# A nanobody against a helical patch on a Flavobacteriales ATPase

An asparagine stands among the hydrophobic side chains of a helical patch on our target, an ATPase from unclassified Flavobacteriales, and offers a hydrogen bond on a largely greasy surface. The binder is a nanobody of 113 residues.

Target sequence, possibly one domain of the protein: MPRKLILIGPESTGKTTLSIYLAKLYNFDLIAEYSREYLSKKNNSYSYVDLKKIAIQQNQIEKDNNSEKIIIDTDLLTIKIWSEFKYGSCDPEIEKIISSYDRNKRYYLLLNDDIKWEYDPLRKNKNDRSEIFALHKNLLEKKGFNYSIIRGTAINRINNAIKVVEERFLSKN

Starting nanobody: DVQLVESGGGLVQPGGSLRLSCAASESIFRGNIMAWYRQGPGEQRELVAVIPRRGFSIYADSVKGRFTISRDNAKNMVYLLMSNLRPEDTAVYYCNRINSEPWGQGTQVTVSS

Predicted complex (target, then binder):
Amino acid sequence: MPRKLILIGPESTGKTTLSIYLAKLYNFDLIAEYSREYLSKKNNSYSYVDLKKIAIQQNQIEKDNNSEKIIIDTDLLTIKIWSEFKYGSCDPEIEKIISSYDRNKRYYLLLNDDIKWEYDPLRKNKNDRSEIFALHKNLLEKKGFNYSIIRGTAINRINNAIKVVEERFLSKN
Amino acid sequence: DVQLVESGGGLVQPGGSLRLSCAASESIFRGNIMAWYRQGPGEQRELVAVIPRRGFSIYADSVKGRFTISRDNAKNMVYLLMSNLRPEDTAVYYCNRINSEPWGQGTQVTVSS
């Protein structure tokens, strides 16, 4: 039975908001995305080596949590994609940690890029969100992780996530 | 077996209030996330409010601040307190375990002057 529910996907897909709602609904511990804390201390300036530091600390925070069920906002799969997308490579230590992930203990919610509700002409990198979504999906499939795609907006997005959580993460009925 | 029984609907003027009740069998209610839905004339059934066995309720944007979902776990009851009712709230209201079938008969709410 999976113990870790991980929200993953491109930025601005509502991962953080949904993770907070699900943690409140089920009274689960929530592990926030460590990169936000780390980068705020460095004025959002970072290098390739910083991604390794973020990954190591994110992994340690996850390992230190012994709760029966937890929700995790982003894990090392996203850091790997981030590193490869920006720098063309990923530190071997990040790869080693990912290789140690127990596929039977982890279930991923991959948030779809539902950008239909907002077009931003100032952001000319709309294709980046679609590409990053595809990179996440391909990585999950390549590594054999269990996942579901969460689509929709507003209360319907929340409802779709609840359906997956009940059927795939919590199901013993 | 009686599985789901909604009650408390009726005719009410705009700005009025109603309290809907739902009696659910233990097999539907026990340990589950419960919800209220509604279906207006010619519309698809839509989710209105969700209440887990523990934690916070969530609401559709159209009813936030006006509706309150609650539950009595000892009695296997779910409630929907509706206030400041509007004509667009006119619908048959249903309760159920979230994302589940079958449905009860529902209770009609009609908001009209």
């Amino acid at each position: 039975m999976p113990r870790k529910l991980i929200l993953i996907g491109p930025e601005s897909t509502g991962k953080t908001t949904l993770s907070i709602y699900l943690a409140k609904l089920y009274n689960f511990d929530l592990i926030a995305e460590y990169s936000r804390e780390y980068l705020s201390k460095k004025n959002n300036s970072y290098s390739y080596v910083d991604l390794k530091k973020i990954a190591i600390q994110q992994n340690q925070i996850e390992k230190d949590n012994n709760s029966e069920k937890i929700i995790i906002d982003t894990d090392l799969l996203t850091i790997k994609i981030w590193s490869e997308f920006k720098y063309g490579s990923c530190d071997p230590e990040i790869e080693k940690i990912i290789s140690s992930y127990d596929r039977n203990k982890r279930y991923y919610l991959l948030l779809n890029d539902d950008i239909k509700w907002e077009y931003d002409p100032l952001r000319k990198n709309k294709n980046d969100r679609s590409e990053i979504f595809a990179l996440h999906k391909n990585l999950l499939e390549k590594k054999g992780f269990n996942y579901s795609i969460i689509r929709g907006t507003a209360i319907n997005r929340i409802n779709n996530a609840i359906k997956v959580v009940e059927e795939r993460f919590l199901s013993k009925n | 077996d009686v599985q789901l029984v909604e009650s408390g609907g009726g005719l009410v003027q705009p700005g009025g209030s109603l309290r809907l009740s739902c009696a659910a069998s233990e097999s539907i209610f026990r340990g589950n996330i419960m919800a209220w839905y509604r279906q207006g004339p010619g519309e698809q059934r839509e989710l209105v409010a969700v209440i887990p066995r523990r934690g916070f309720s969530i609401y559709a944007d159209s009813v936030k601040g006006r509706f309150t979902i609650s539950r009595d776990n000892a009695k296997n009851m779910v409630y929907l307190l509706m206030s400041n009712l509007r004509p667009e709230d006119t619908a048959v209201y249903y309760c159920n375990r979230i994302n589940s079938e079958p449905w009860g008969q529902g209770t009609q709410v009609t908001v009209s002057s």

Every structure and every effect on binding here is computed rather than measured. Numbering is sequential along each chain and follows no antibody scheme.

One side of the target site comprises Tyr21, Lys24, Leu25 and Tyr26. The other includes Ile155, Ile158, Ile162, Lys163, Glu166 and that asparagine, Asn159. In the starting nanobody's CDR2, Pro52 rests on target Leu25, Phe56 on Lys24, and Ile58 on Tyr21 and Ile158. Framework Leu47 and Ala60 cover target Ile155, while in CDR3, Ile98 meets target Ile162 and Asn99 hydrogen-bonds to Asn159. All replacements are in the nanobody, and each variant is built on the running best.

## 1. p.Ile98Leu

The p.Ile98Leu variant is predicted to gain affinity for the target. Leucine keeps the contact with target Ile162 and also reaches Asn159, perhaps because its branch lies one carbon farther from the backbone. This becomes the running best.

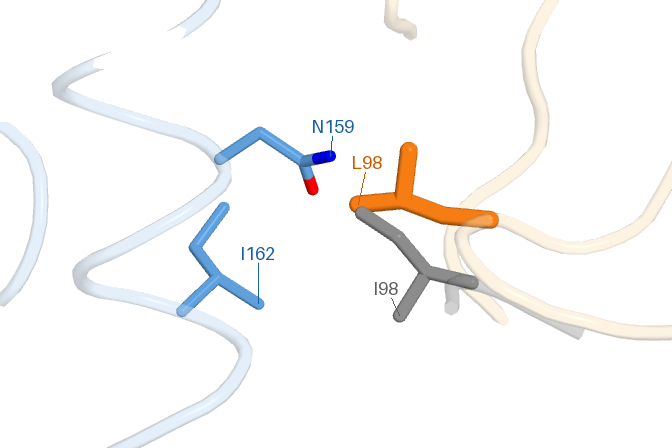
The p.Ile98Leu replacement beside target Asn159 and Ile162, with the old side chain gray, the new one orange and target residues blue. Here and below, any dashes link polar atoms that lie close in one sampled model; the description keeps to bonds found in a majority of the models.

## 2. p.Ile33Pro and p.Val50Thr

This variant shows much poorer predicted binding. In the running best, CDR1 Ile33 lies against target Leu25 and CDR2 Val50 against target Ile155, but the variant cannot be placed reliably. Proline may distort the loop, and threonine brings a hydroxyl to a hydrophobic contact, so either could be responsible.

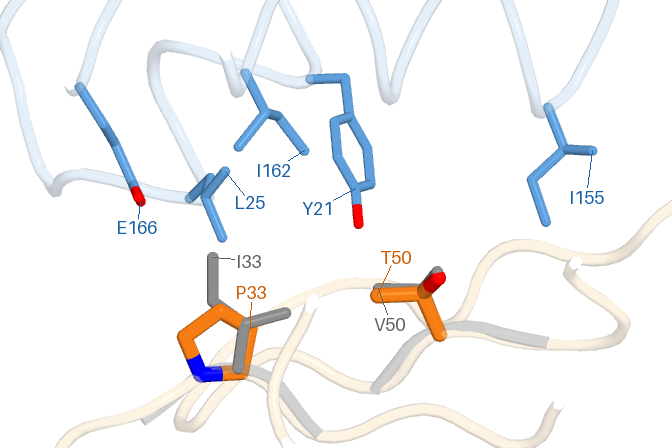
The p.Ile33Pro and p.Val50Thr variant laid onto the earlier pose, with target Tyr21, Leu25, Ile155, Ile162 and Glu166.

## 3. p.Pro52Leu and p.Phe56Ser

Judged against the running best, this pair confers greatly diminished binding in the prediction. Pro52 normally sits on target Leu25, and the backbone of Phe56 hydrogen-bonds to target Tyr21. With one side chain enlarged and the other made small and polar, no convincing complex emerges, and the two effects cannot be separated.

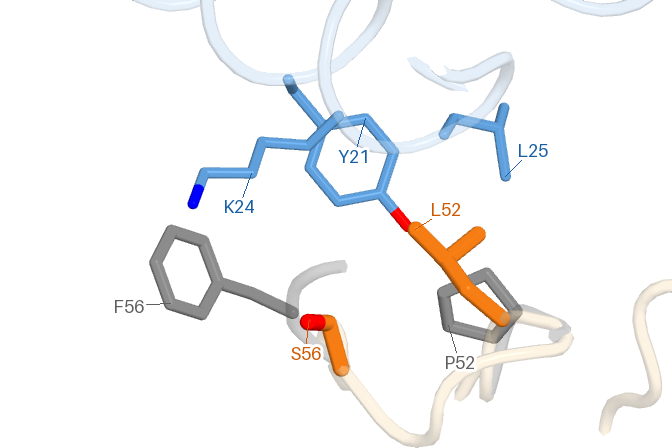
The p.Pro52Leu and p.Phe56Ser variant laid onto the earlier pose, with target Tyr21, Lys24 and Leu25.

## 4. p.Phe56Leu and p.Asn99Thr

When introduced into this binder, these replacements severely impair modelled binding. Asn99 in the running best bonds to target Asn159 and leans on Lys163, and the shorter threonine may not reach. However, the ring at position 56, near target Tyr21, goes too, and the variant's placement is too uncertain to assign blame.

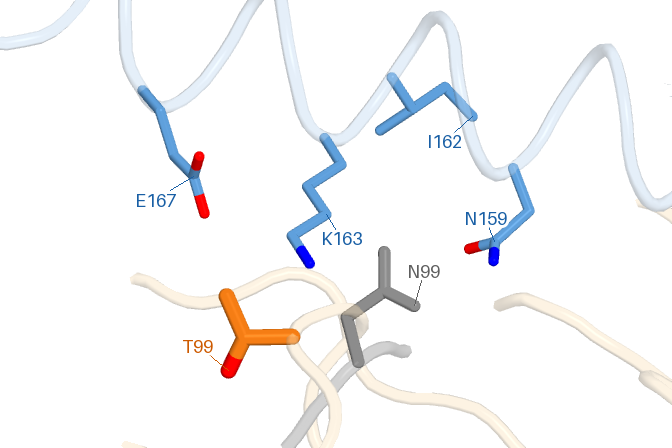
The p.Asn99Thr replacement with target Asn159, Ile162, Lys163 and Glu167.

## 5. p.Pro52Val and p.Leu98Arg

For p.Pro52Val with p.Leu98Arg, the computed consequence is that binding worsens sharply. Valine puts a branched group where proline meets target Leu25, and arginine puts a charge where leucine covers target Asn159 and Ile162. Either might be disruptive, but there is no dependable structure to inspect.

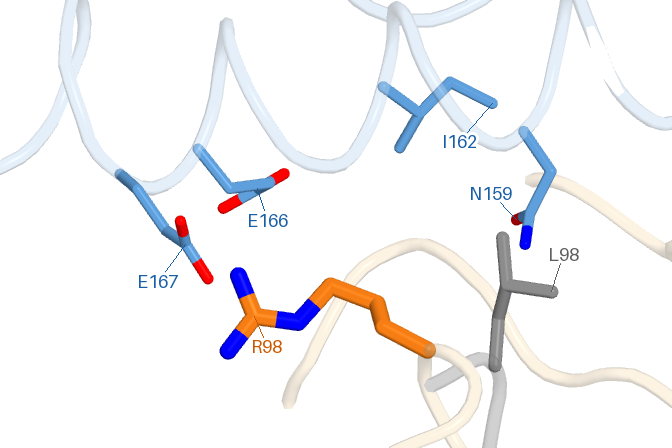
The p.Leu98Arg replacement with target Asn159, Ile162, Glu166 and Glu167.

## 6. p.Pro52Leu

On its own, p.Pro52Leu seems to diminish predicted affinity greatly. The nanobody again finds no settled position, so this replacement suffices without the serine of variant 3. I infer that there is little spare room between position 52 and target Leu25.

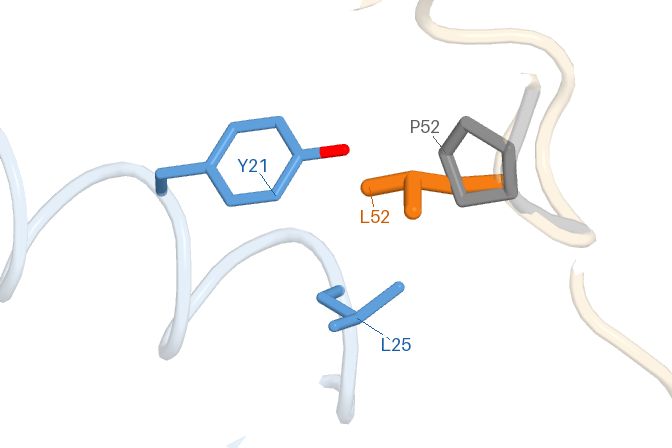
The p.Pro52Leu variant laid onto the earlier pose, with target Tyr21 and Leu25.

## 7. p.Ile33Leu

The p.Ile33Leu variant is expected to lose much of its affinity. Ile33 touches target Leu25, and merely exchanging it for its isomer leaves the complex ill defined. Since size and hydrophobicity hardly change, the shape of isoleucine probably matters here.

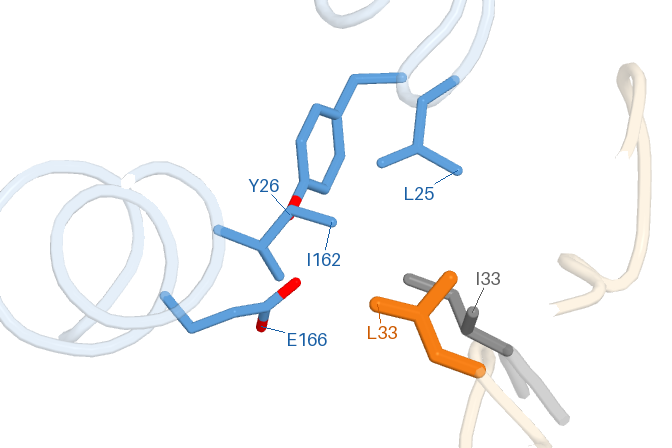
The p.Ile33Leu replacement with target Leu25, Tyr26, Ile162 and Glu166.

## 8. p.Phe56Tyr and p.Leu98Arg

This variant shows far poorer computed binding. It adds a hydroxyl to the ring near target Tyr21 and again removes the leucine lying on target Asn159 and Ile162. Neither variant carrying Arg98 docks credibly, which casts suspicion on a long, charged side chain here, although neither isolates it.

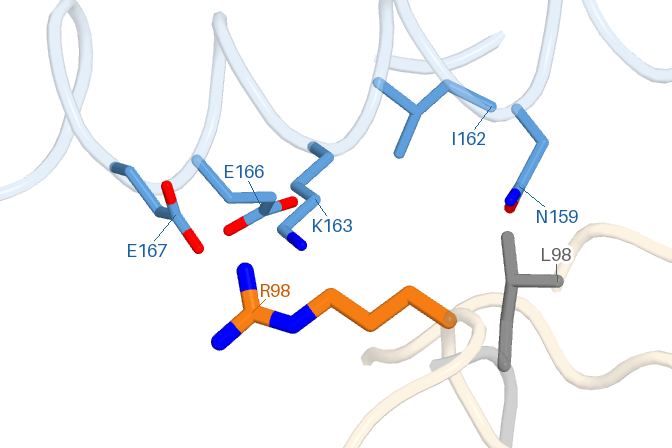
The p.Leu98Arg replacement with target Asn159, Ile162, Lys163, Glu166 and Glu167.

## 9. p.Ile33Lys and p.Leu98Met

Relative to the running best, this pair confers much weaker predicted binding. Lysine brings a charge to the contact with target Leu25, while methionine offers target Ile162 a more flexible partner. The sensitivity of position 33 makes lysine the likelier cause, but the new contacts cannot be trusted.

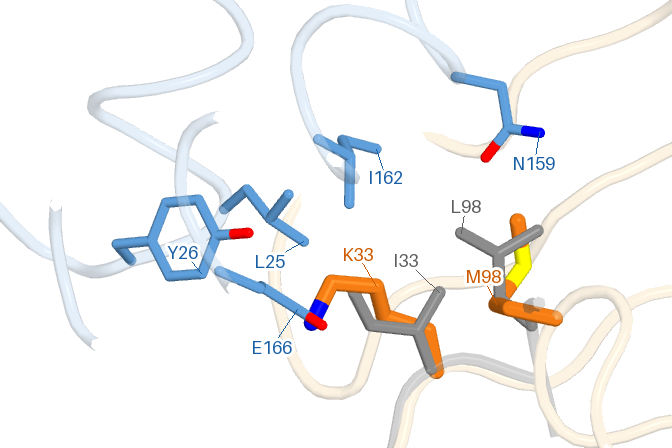
The p.Ile33Lys and p.Leu98Met variant laid onto the earlier pose, with target Leu25, Tyr26, Asn159, Ile162 and Glu166.

## 10. p.Tyr59Arg

Introduced into CDR2, p.Tyr59Arg impairs modelled binding. Tyrosine and arginine both only graze target Ile155, so the contacts do not explain the loss. Variant 1 remains the running best.

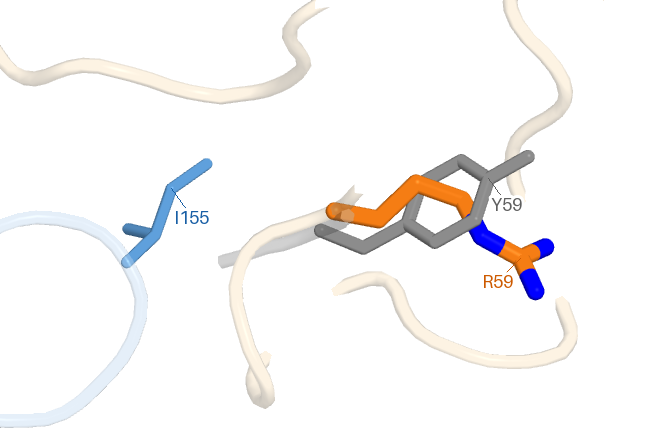
The p.Tyr59Arg replacement with target Ile155.

## 11. p.Phe56Ile

With p.Phe56Ile, the prediction is that binding holds at about the same level. The hydrogen bond to target Tyr21 survives, as is reasonable for a bond made by the binder's backbone, while binder Arg54 loses touch with target Asn27. The ring seems dispensable in this arrangement, but without a gain, Phe56 stays.

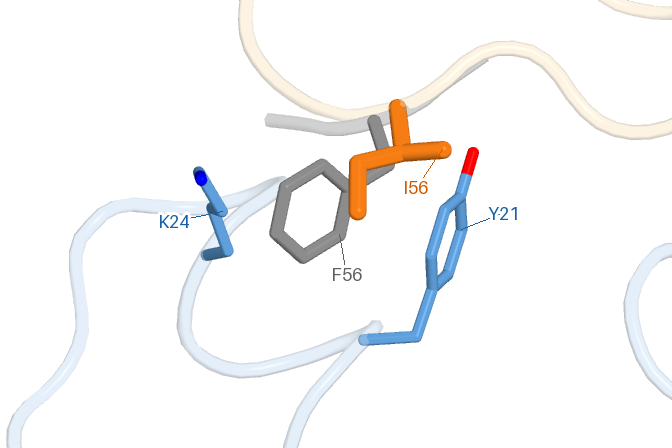
The p.Phe56Ile replacement with target Tyr21 and Lys24.

## 12. p.Pro52Ala and p.Ser57Thr

Together, p.Pro52Ala and p.Ser57Thr seem to enhance predicted affinity greatly. Ala52 still rests on target Leu25, and position 57 makes no persistent target contact before or after. The differences lie around them: binder Phe56 and Ile58 now both reach Leu25, binder Ile33 gains target Tyr26, and the backbone bond from Phe56 to target Tyr21 disappears.

A smaller residue at 52 may let its neighbours close around Leu25, which would fit the losses with leucine and valine. Threonine could also help by favoring an extended backbone, so the credit belongs to the pair. Both are carried forward.

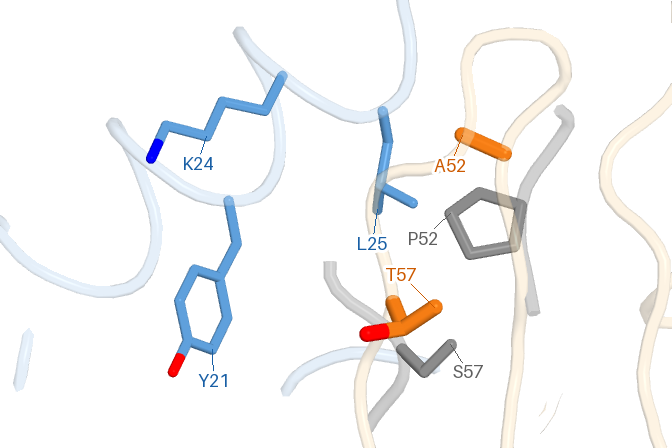
The p.Pro52Ala and p.Ser57Thr replacements with target Tyr21, Lys24 and Leu25.

## 13. p.Phe56Leu

The p.Phe56Leu variant is predicted to lose a great deal of affinity. Leucine touches target Tyr21, Lys24 and Leu25, as phenylalanine does, but binder Ala52 and Ile58 both come away from Leu25. The ring may now support the whole cluster, whereas isoleucine is tolerated in variant 11, where that cluster has not formed.

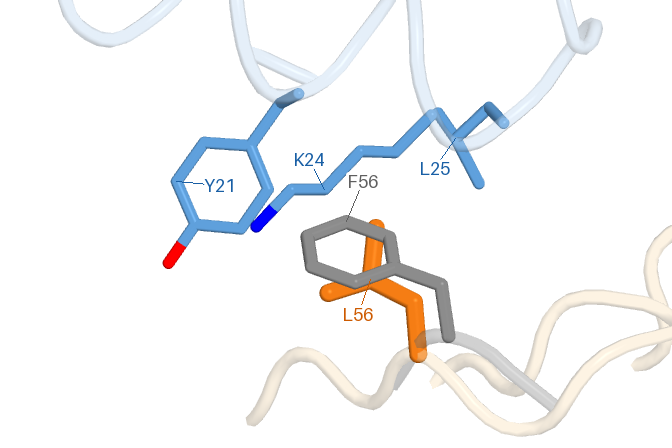
The p.Phe56Leu replacement with target Tyr21, Lys24 and Leu25.

## 14. p.Arg54Ser and p.Leu98Ile

Judged against the running best, this pair confers improved computed binding. In CDR2, Arg54 lies against target Asn27, whereas Ser54 just brushes target Lys24. Position 98 returns to isoleucine and keeps target Ile162, by now the leucine's only steady partner.

Removing a positive charge near Lys24 may help, and leucine may have lost its earlier advantage along with its Asn159 contact, but the effects are not separated. This variant becomes the running best.

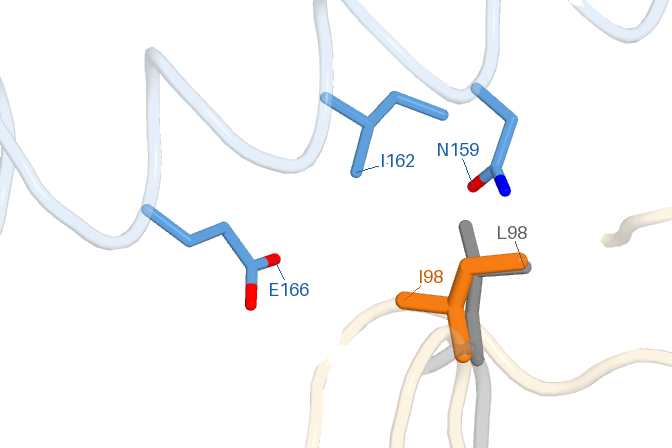
The p.Leu98Ile replacement with target Asn159, Ile162 and Glu166.

## 15. p.Asn99Gly

When introduced into this binder, p.Asn99Gly strongly impairs predicted binding. Glycine gives up the hydrogen bond to target Asn159 and only skims Lys163 and Glu167, and binder Ile58 leaves target Ile155. Binder Tyr37 picks up a bond to Asn159 and binder Ala60 meets Ile155, apparently without compensating. The asparagine probably anchors CDR3, and it is retained.

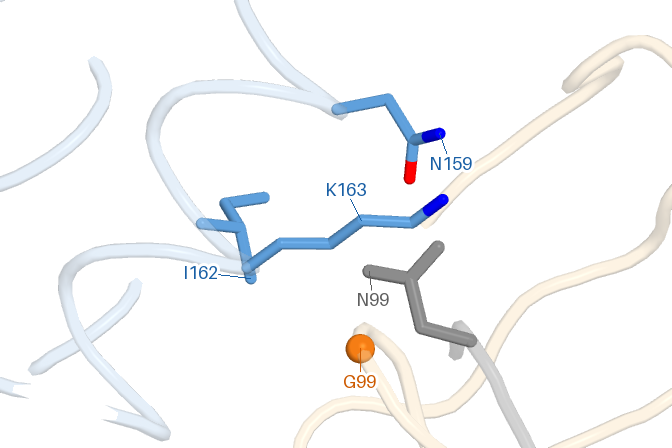
The p.Asn99Gly replacement with target Asn159, Ile162 and Lys163.

## 16. p.Phe56Tyr

For p.Phe56Tyr, the modelled consequence is that binding stays about the same. The ring still lies against target Tyr21, Lys24 and Leu25, and binder Ala60 gains target Ile155. Tolerance of the hydroxyl adds to the suspicion of Arg98 in variant 8, though the background differs. The replacement is not kept.

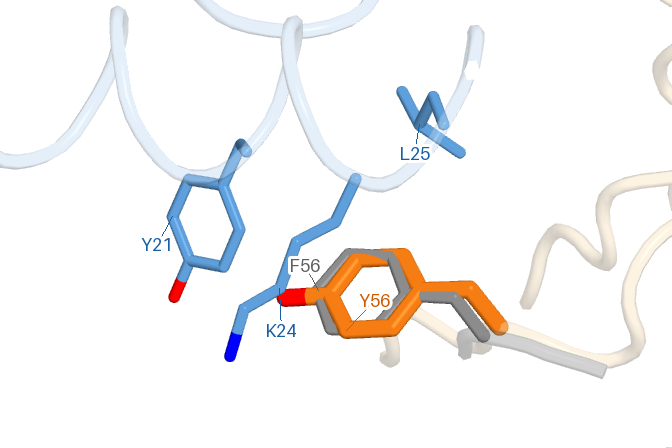
The p.Phe56Tyr replacement with target Tyr21, Lys24 and Leu25.

## What this target wants

The best design overall is variant 14, which has a confidently modelled interface and is predicted to bind far better than the start. Its net replacements are p.Pro52Ala, p.Arg54Ser and p.Ser57Thr, all in CDR2.

Final nanobody: DVQLVESGGGLVQPGGSLRLSCAASESIFRGNIMAWYRQGPGEQRELVAVIARSGFTIYADSVKGRFTISRDNAKNMVYLLMSNLRPEDTAVYYCNRINSEPWGQGTQVTVSS

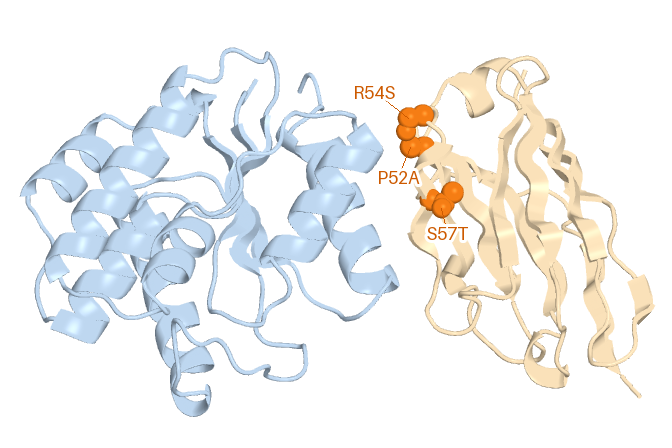
The whole final complex, with the target pale blue, the binder pale orange and side chains that differ from the start as orange spheres.

The predictions favor a closely fitted hydrophobic collar around target Leu25, made by binder positions 33, 52, 56 and 58, with binder Asn32 hydrogen-bonding to the Leu25 backbone. They prefer isoleucine at 33, a small residue such as alanine at 52 (tested only alongside Thr57) and, once the collar forms, phenylalanine or tyrosine at 56. Ile58, never varied, bridges to target Ile155 and Ile158, while framework Leu47 covers Ile155 and Asn159.

In CDR3, they favor isoleucine or leucine at 98 against target Ile162, and asparagine at 99 to pair with target Asn159. They argue against leucine at 33, 52 or 56, arginine at 59 and glycine at 99. Charges at 33 and 98 also look unfavorable, though that evidence comes only from paired replacements.